An arginine on one of the target's strands, salt-bridged to two aspartates of the starting antibody, was the most distinctive residue of the site. Other arginines lay around it, along with an acidic loop. The target was an SsgA family sporulation and cell division regulator from Streptomyces, and the binder was an antibody Fv. All structures and outcomes reported here were computed, and none was verified by measurement.

Target sequence: MLPALNGTAGQQQLTTPQCSERNSLAARQQTPRLAAQARLWTTAADGVRVQHADMPMLIHHAGREALMHPMRTRFIYRTYDPYAVEARFRAEESDETVWTFARELLRDGLERSAGQGDVSLRPDTAASGEKRLFIRLTSPEGTALLSAADIDVRLFVEATGTLVEYGAEHTHLAPALNALETAIGELTRPGTRE

Starting design: VH: EVQLVESGGGLVQPGGSLRLSCAASGFNVKYYDIHWVRQAPGKGLEWVAGIDLSFDSIYYADSVKGRFTISADTSKNTAYLQMNSLRAEDTAVYYCARVLDENYLGLAYWGQGTLVTVSS VL: DIQMTQSPSSLSASVGDRVTITCRASQFVNNRSLAWYQQKPGKAPKLLIYGASNLQSGVPSRFSGSGSGTDFTLTISSLQPEDFATYYCQQSYTPLWTFGQGTKVEIK

The predicted pose of the binder on its target:
Amino acid sequence: MLPALNGTAGQQQLTTPQCSERNSLAARQQTPRLAAQARLWTTAADGVRVQHADMPMLIHHAGREALMHPMRTRFIYRTYDPYAVEARFRAEESDETVWTFARELLRDGLERSAGQGDVSLRPDTAASGEKRLFIRLTSPEGTALLSAADIDVRLFVEATGTLVEYGAEHTHLAPALNALETAIGELTRPGTRE
Amino acid sequence: EVQLVESGGGLVQPGGSLRLSCAASGFNVKYYDIHWVRQAPGKGLEWVAGIDLSFDSIYYADSVKGRFTISADTSKNTAYLQMNSLRAEDTAVYYCARVLDENYLGLAYWGQGTLVTVSS
Amino acid sequence: DIQMTQSPSSLSASVGDRVTITCRASQFVNNRSLAWYQQKPGKAPKLLIYGASNLQSGVPSRFSGSGSGTDFTLTISSLQPEDFATYYCQQSYTPLWTFGQGTKVEIK
């Protein structure tokens, strides 16, 4: 029989404040990143910033839910298109598949089931006990079910939020458009050789 | 079997140019990252450049940016390193290498290396 | 740029010794992005460990990798004469890849 529901045992005087606080802070700050397999980096030019994340994902075949195949995935967020996330998928020696969907959908999907058109997301726990984000993509050719580690997607979502605050995307449309026009002008400037 | 064969190394004067080739077999360069790594005589390994045709991405070490250009020709299954404005410190054995697989970017497959000597 | 600093720069050990080489990153590197290489004179490098702790195919089980975050370790549990070589760690976490400066292992 299970003990009491409340966490009364967790109120124990556990350790000396210095050791406990140091270990707790280090564990909290490092443990989520230590479990993460995403590679994250930002590029910037002419007022345009781009957040990248390469992460491993799994594709789940219909009727073979226990059998999964690895795929390379790159999530891309651009400040000049502040509402959208681009996801590029590559499984084995196949051509790249590209999807674009709302950044907010990705954030919401980490917390609850969410959908927009041909993209639906849900958080769930894999058989292994790992918390994952499941992404379902629907096309005329069929439905694909993908999953990524919760922490990997969460790190990407958080990183995009440092570039463009959620709910403030509209304030970046004019500057992003101006930066894009400047970048195009530099590439097409008459004095620039090809 | 995965193989990489470098060619195009040689002696060149400072300010000169060379083009290195990395002929690949046993895999398609379109699907796997190719990297150039160099080693000056008696020194350690230095990453130079990488190309990932899957995501249309090219990266350079700061020491070579603007002078070197990495490219690939999928019809010939070959990667290239165009080296311009060469300096004495570019003297090294140049290796091309391929990443392990889709998940890990450790360099599992290496060519034999080609020597580039930049001196007057 | 993530700097990778190995320690020691060189060491001398007897056959059968346990050898430990450390690699410290100047910034966070996830385990997936950390590799170890062996290089013998006149030869191309050979991948030993990928993903910080995974043993590459064909590498003897006396080699192992551990660590996370900024501190990584390569261990040779029982040094053999053929392990005379230089060892490098390498990060691929950011697009600007870097190697450690190398650790030369000499057999006494």

Residues are numbered sequentially along each chain; those of the binder are marked VH or VL, and unmarked ones belong to the target. Each variant was built on, and compared with, the incumbent, the best design up to that point.

## VL W97→Y

VL W97, in CDR-L3, only grazed R39. As far as binding the target went, VL W97→Y was predicted to be beneficial, and the variant became the incumbent. The tyrosine made no lasting contact with the target, so the contacts did not explain the gain.

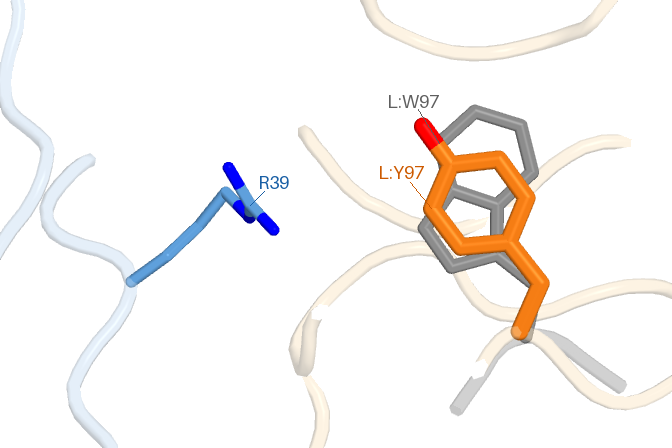
VL W97→Y beside R39, with the old side chain in gray, the new one in orange and the target's residues in blue. Here and below, any dashes link polar atoms that lie close in one sampled model; the description keeps to bonds found in a majority of the models.

## VH E102→F

VH E102, in CDR-H3, lay against R72, the central arginine, and close to the like charge of E92. The variant VH E102→F gave a predicted affinity gain and was carried forward. The ring settled among P70, M71, R72, A91 and E92, while VH L105 also reached R72. The edit probably both relieved a repulsion and covered a patch with much nonpolar surface.

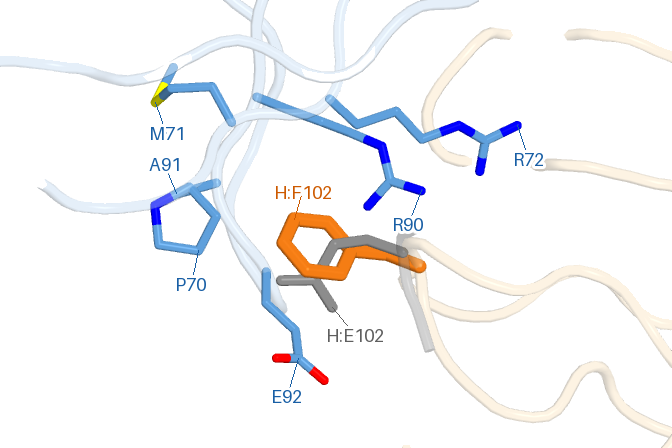
VH E102→F with P70, M71, R72, R90, A91 and E92.

## VH D101→K

VH D101, also in CDR-H3, had only marginal contact with E92. Probably, VH D101→K left the binder holding the target about as tightly in the model, and the incumbent stayed. The lysine found no stable partner, which suggested that charge mattered little here. Nearby contacts were traded: VH F102 gained a backbone hydrogen bond to R72, for example, while VH D52 lost its salt bridge with R74.

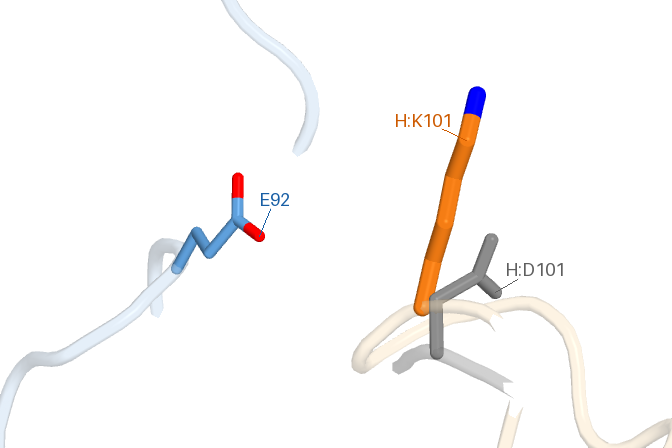
VH D101→K with E92.

## VH Y31→W

VH Y31, in CDR-H1, rested on E93 and S94 of the acidic loop. For predicted binding, VH Y31→W was neutral, and it was not adopted. Tryptophan kept those contacts, extended to D95 and formed a backbone hydrogen bond to R90, but VL T94 lost touch with W41. A larger ring apparently offered no net advantage against this polar loop.

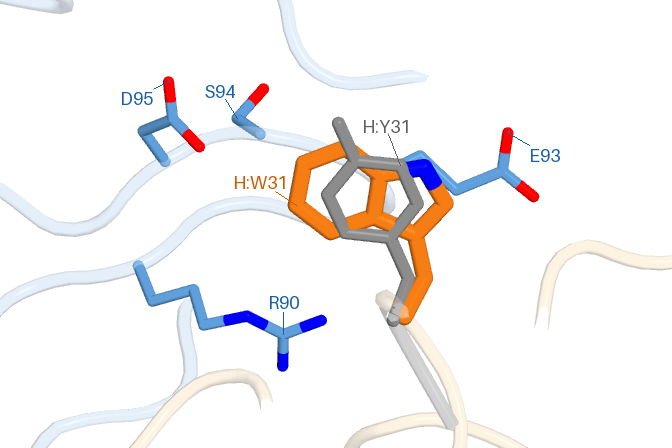
VH Y31→W with R90, E93, S94 and D95, the old binder superimposed on the new pose.

## VL S33→Q

VL S33, in CDR-L1, brushed R39. The variant VL S33→Q showed a predicted loss of affinity and was set aside. Glutamine pressed more fully against R39, yet the contacts of VH F102 with A91 and of VL T94 with W41 disappeared. The longer side chain may have nudged the binder out of its fit elsewhere.

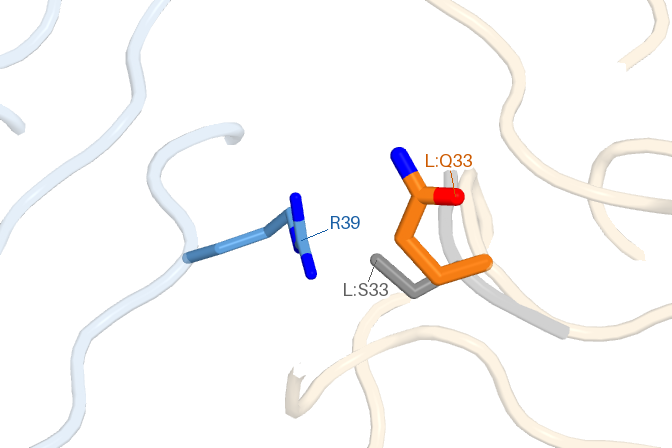
VL S33→Q with R39.

## VL Y93→W

VL Y93, in CDR-L3, hydrogen-bonded to R33 and lay along R39, to which its backbone also bonded. VL Y93→W probably left the binder gripping the target far less tightly, by prediction, and was rejected. The variant could not be placed reliably on the target, so its contacts were unknown. Tryptophan lacks the tyrosine hydroxyl and is bulkier, and either difference could have been responsible.

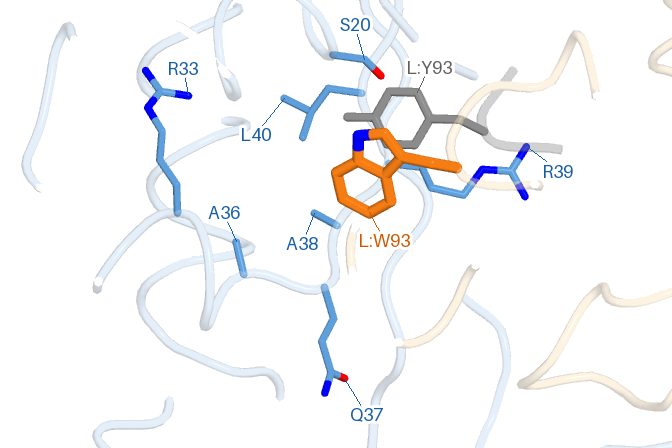
VL Y93→W with R33, A36, Q37, A38, R39 and L40 among the target residues drawn.

## VH Y31→F

The incumbent still had VH Y31 against E93 and S94. As far as modelled binding went, VH Y31→F was neutral, and tyrosine was retained. Phenylalanine touched the same residues and, like tryptophan, made a backbone hydrogen bond to R90. With all three aromatics performing alike, neither the hydroxyl nor the ring size seemed important.

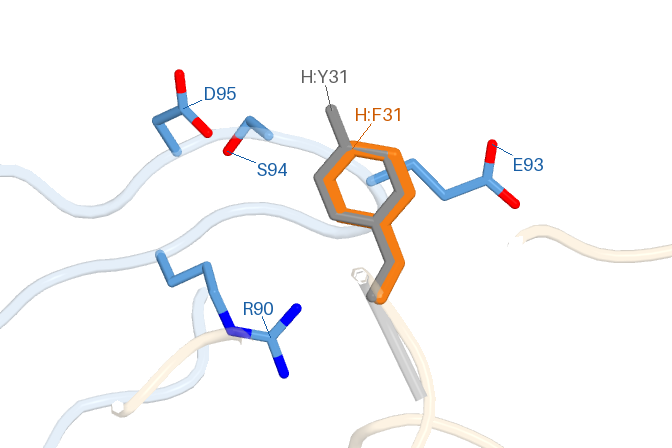
VH Y31→F with R90, E93, S94 and D95.

## VH L105→V

VH L105, in CDR-H3, spanned R39 and R72. The variant VH L105→V brought a predicted drop in affinity and was discarded. Valine scarcely reached R39 and no longer met R72. VH F55 also lost contact with R90, although VL R32 gained a hydrogen bond to the backbone of D54. Leucine's extra length was probably needed to reach the hydrocarbon stems of the arginines.

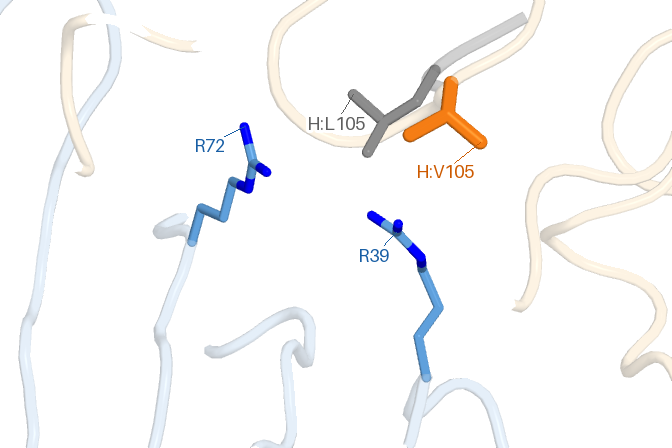
VH L105→V with R39 and R72.

## VH D33→E

VH D33, in CDR-H1, formed a salt bridge with R72. With VH D33→E, the binder was expected to hold the target about as tightly, and the incumbent was unchanged. Glutamate preserved the bridge. Around it, hydrogen bonds appeared from the VH F102 backbone to R72 and from VL Y97 to R39, while VH D52 parted from R74 and VH L105 from R72. The site evidently accommodated a longer acid.

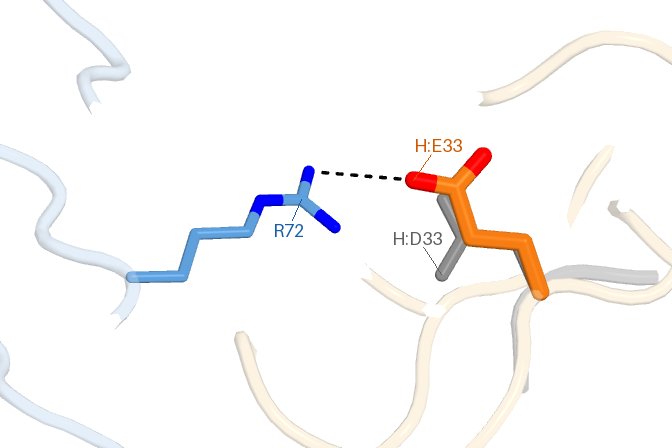
VH D33→E with R72.

## VL P95→M

VL P95, in CDR-L3, sat against W41. For predicted binding, VL P95→M was strongly detrimental, and proline was kept. Methionine still touched W41, and VH F102 gained a backbone hydrogen bond to R72, so the contacts did not account for the loss. Proline restricts the backbone, and it may have held CDR-L3 in a shape suited to the strand bearing R39 and W41.

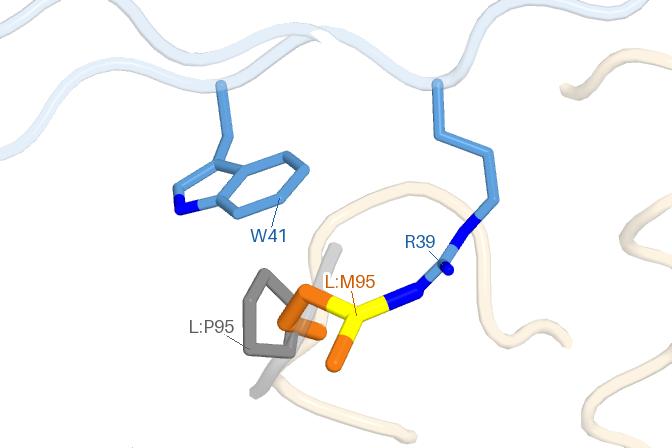
VL P95→M with R39 and W41.

## VH D33→Q

VH D33 remained paired with R72 in the incumbent. The variant VH D33→Q produced a large predicted loss of affinity and was dropped. Glutamine made only slight contact with R72, and the losses spread: VH F55 left R90, VH L105 left R72, and VL Y93 lost its backbone bond to R39. Since the similarly sized glutamate had been tolerated, the negative charge was most likely what mattered.

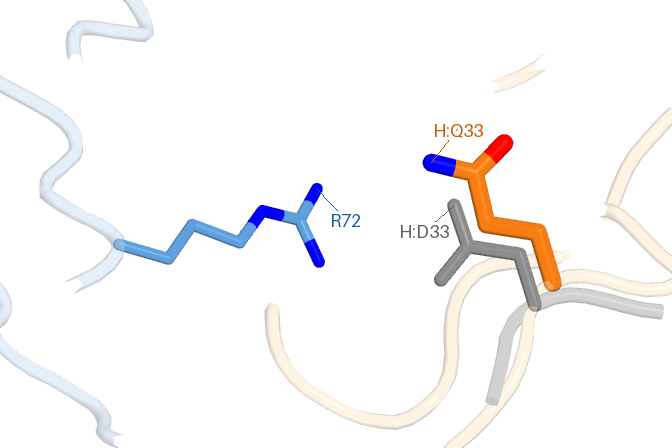
VH D33→Q with R72.

## VH N103→L

VH N103, in CDR-H3, had no persistent contact with the target. VH N103→L probably left the binder holding the target far more tightly, according to the model, and the variant became the incumbent. Leucine nestled against P56 and R72, while neighbouring VH F102 added a backbone hydrogen bond to R72 and a contact with R90. VL R32 drew near the like-charged R39, without cancelling the gain. An idle polar residue had apparently given way to one that extended the nonpolar cover around R72.

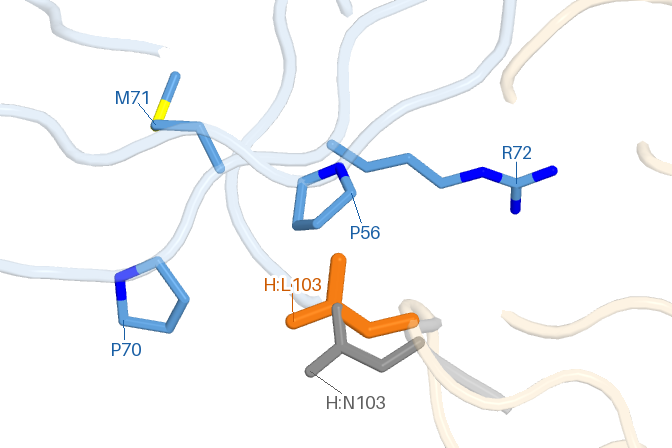
VH N103→L with P56, P70, M71 and R72.

## VL N30→H

VL N30, in CDR-L1, touched Q37 and hydrogen-bonded to the backbone of Q37 and A38. As far as binding went, VL N30→H was predicted to be severely detrimental, and it was not retained. Histidine stayed against Q37 but lost the hydrogen bonds. Contacts shifted across VH as well, with VH L103 exchanging P56 for P70. The compact amide probably matched the loop's backbone in a way the ring could not.

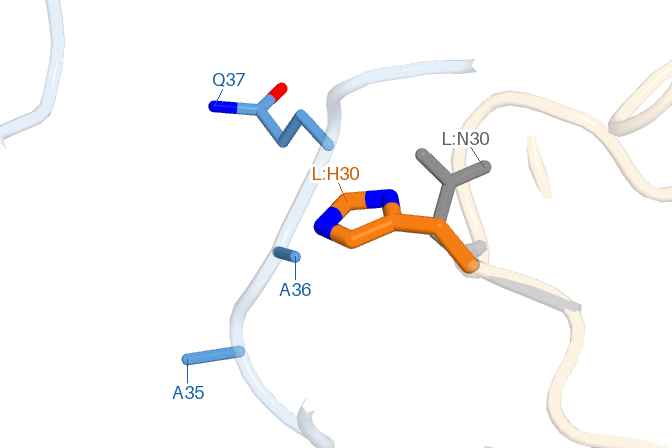
VL N30→H with A35, A36 and Q37, the old binder superimposed on the new pose.

## VH F102→Y

VH F102 now contacted P70, M71, R72, R90, A91 and E92, and bonded to R72 through its backbone. The variant VH F102→Y led to a predicted affinity loss, so phenylalanine stayed. Tyrosine gained a hydrogen bond to the backbone of P70 but gave up the bond to R72 and the contact with R90, and VH Y32 slipped off E92. Accommodating the hydroxyl may have displaced the ring. Like the original glutamate, this more polar residue suited the patch less well.

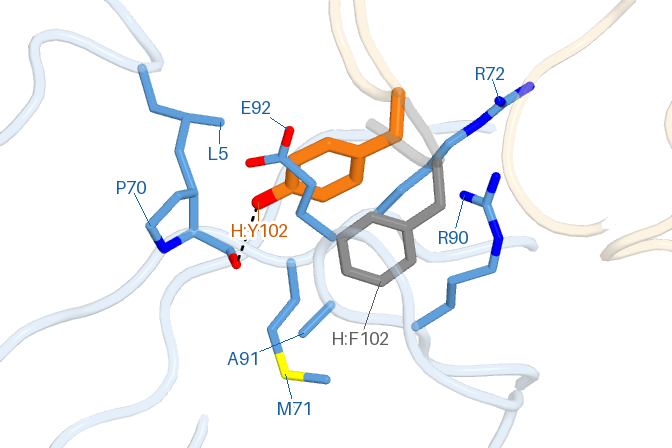
VH F102→Y with L5, P70, M71, R72, R90, A91 and E92.

## VH S54→L

VH S54, in CDR-H2, touched R90 and hydrogen-bonded to it. VH S54→L was expected to leave the binder holding the target less tightly, and it was rejected. Leucine kept the contact but could not supply the hydrogen bond. VH D52 gained a salt bridge with R90, whereas VH Y31 lost its backbone bond to that residue and VL R32 came away from P56. This side of R90 seemed to prefer a small polar partner.

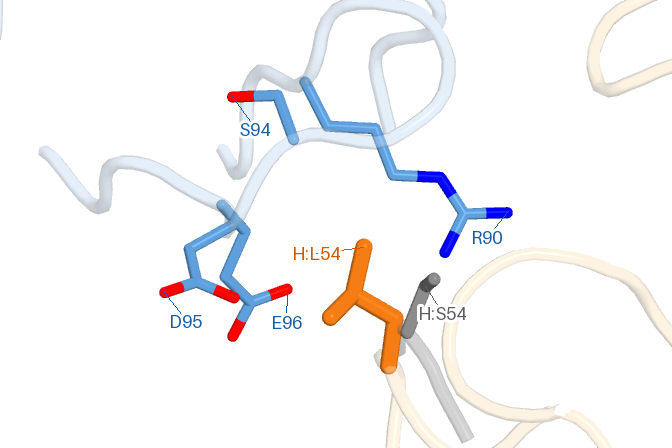
VH S54→L with R90, S94, D95 and E96.

## The resulting design

The best design overall carried VH E102→F/N103→L and VL W97→Y. Its predicted binding was far better than that of the starting design, and its interface was modelled with confidence.

Final design: VH: EVQLVESGGGLVQPGGSLRLSCAASGFNVKYYDIHWVRQAPGKGLEWVAGIDLSFDSIYYADSVKGRFTISADTSKNTAYLQMNSLRAEDTAVYYCARVLDFLYLGLAYWGQGTLVTVSS VL: DIQMTQSPSSLSASVGDRVTITCRASQFVNNRSLAWYQQKPGKAPKLLIYGASNLQSGVPSRFSGSGSGTDFTLTISSLQPEDFATYYCQQSYTPLYTFGQGTKVEIK

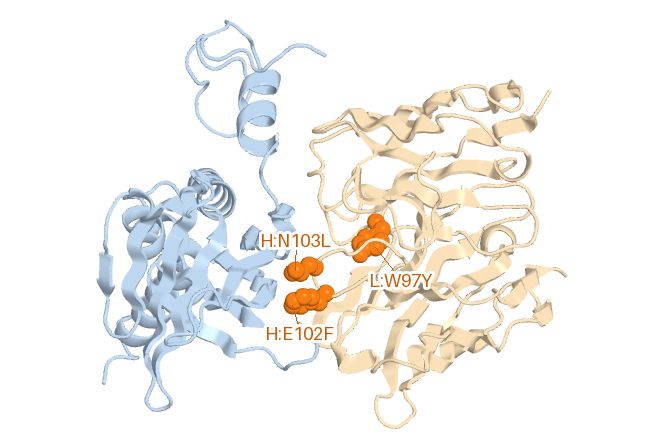
The whole final complex, with the target in pale blue, the binder in pale orange and the side chains that differ from the start as orange spheres.

Taken together, the predictions favored meeting R72 with both charge and nonpolar cover. The charge came from an acid at VH 33, either aspartate or glutamate, alongside the untested VH D52. The cover came from CDR-H3, with phenylalanine at VH 102, leucine at VH 103 against P56, and leucine at VH 105 reaching across to R39. Around this core, they favored serine at VH 54 for R90, asparagine at VL 30 for the Q37–A38 backbone, tyrosine at VL 93 for R33 and R39, and proline at VL 95 beside W41. Tyrosine was preferred to tryptophan at VL 97 for no evident reason, while VH 31 accepted each aromatic tried and VH 101 either charge.

The predictions argued against neutralizing VH 33, placing an acid or a hydroxyl at VH 102, shortening VH 105, enlarging VL 33 or replacing the proline at VL 95. Above all, they disfavored trading a well-placed hydrogen-bonding side chain for a bulkier one, as at VH 54, VL 30 and VL 93.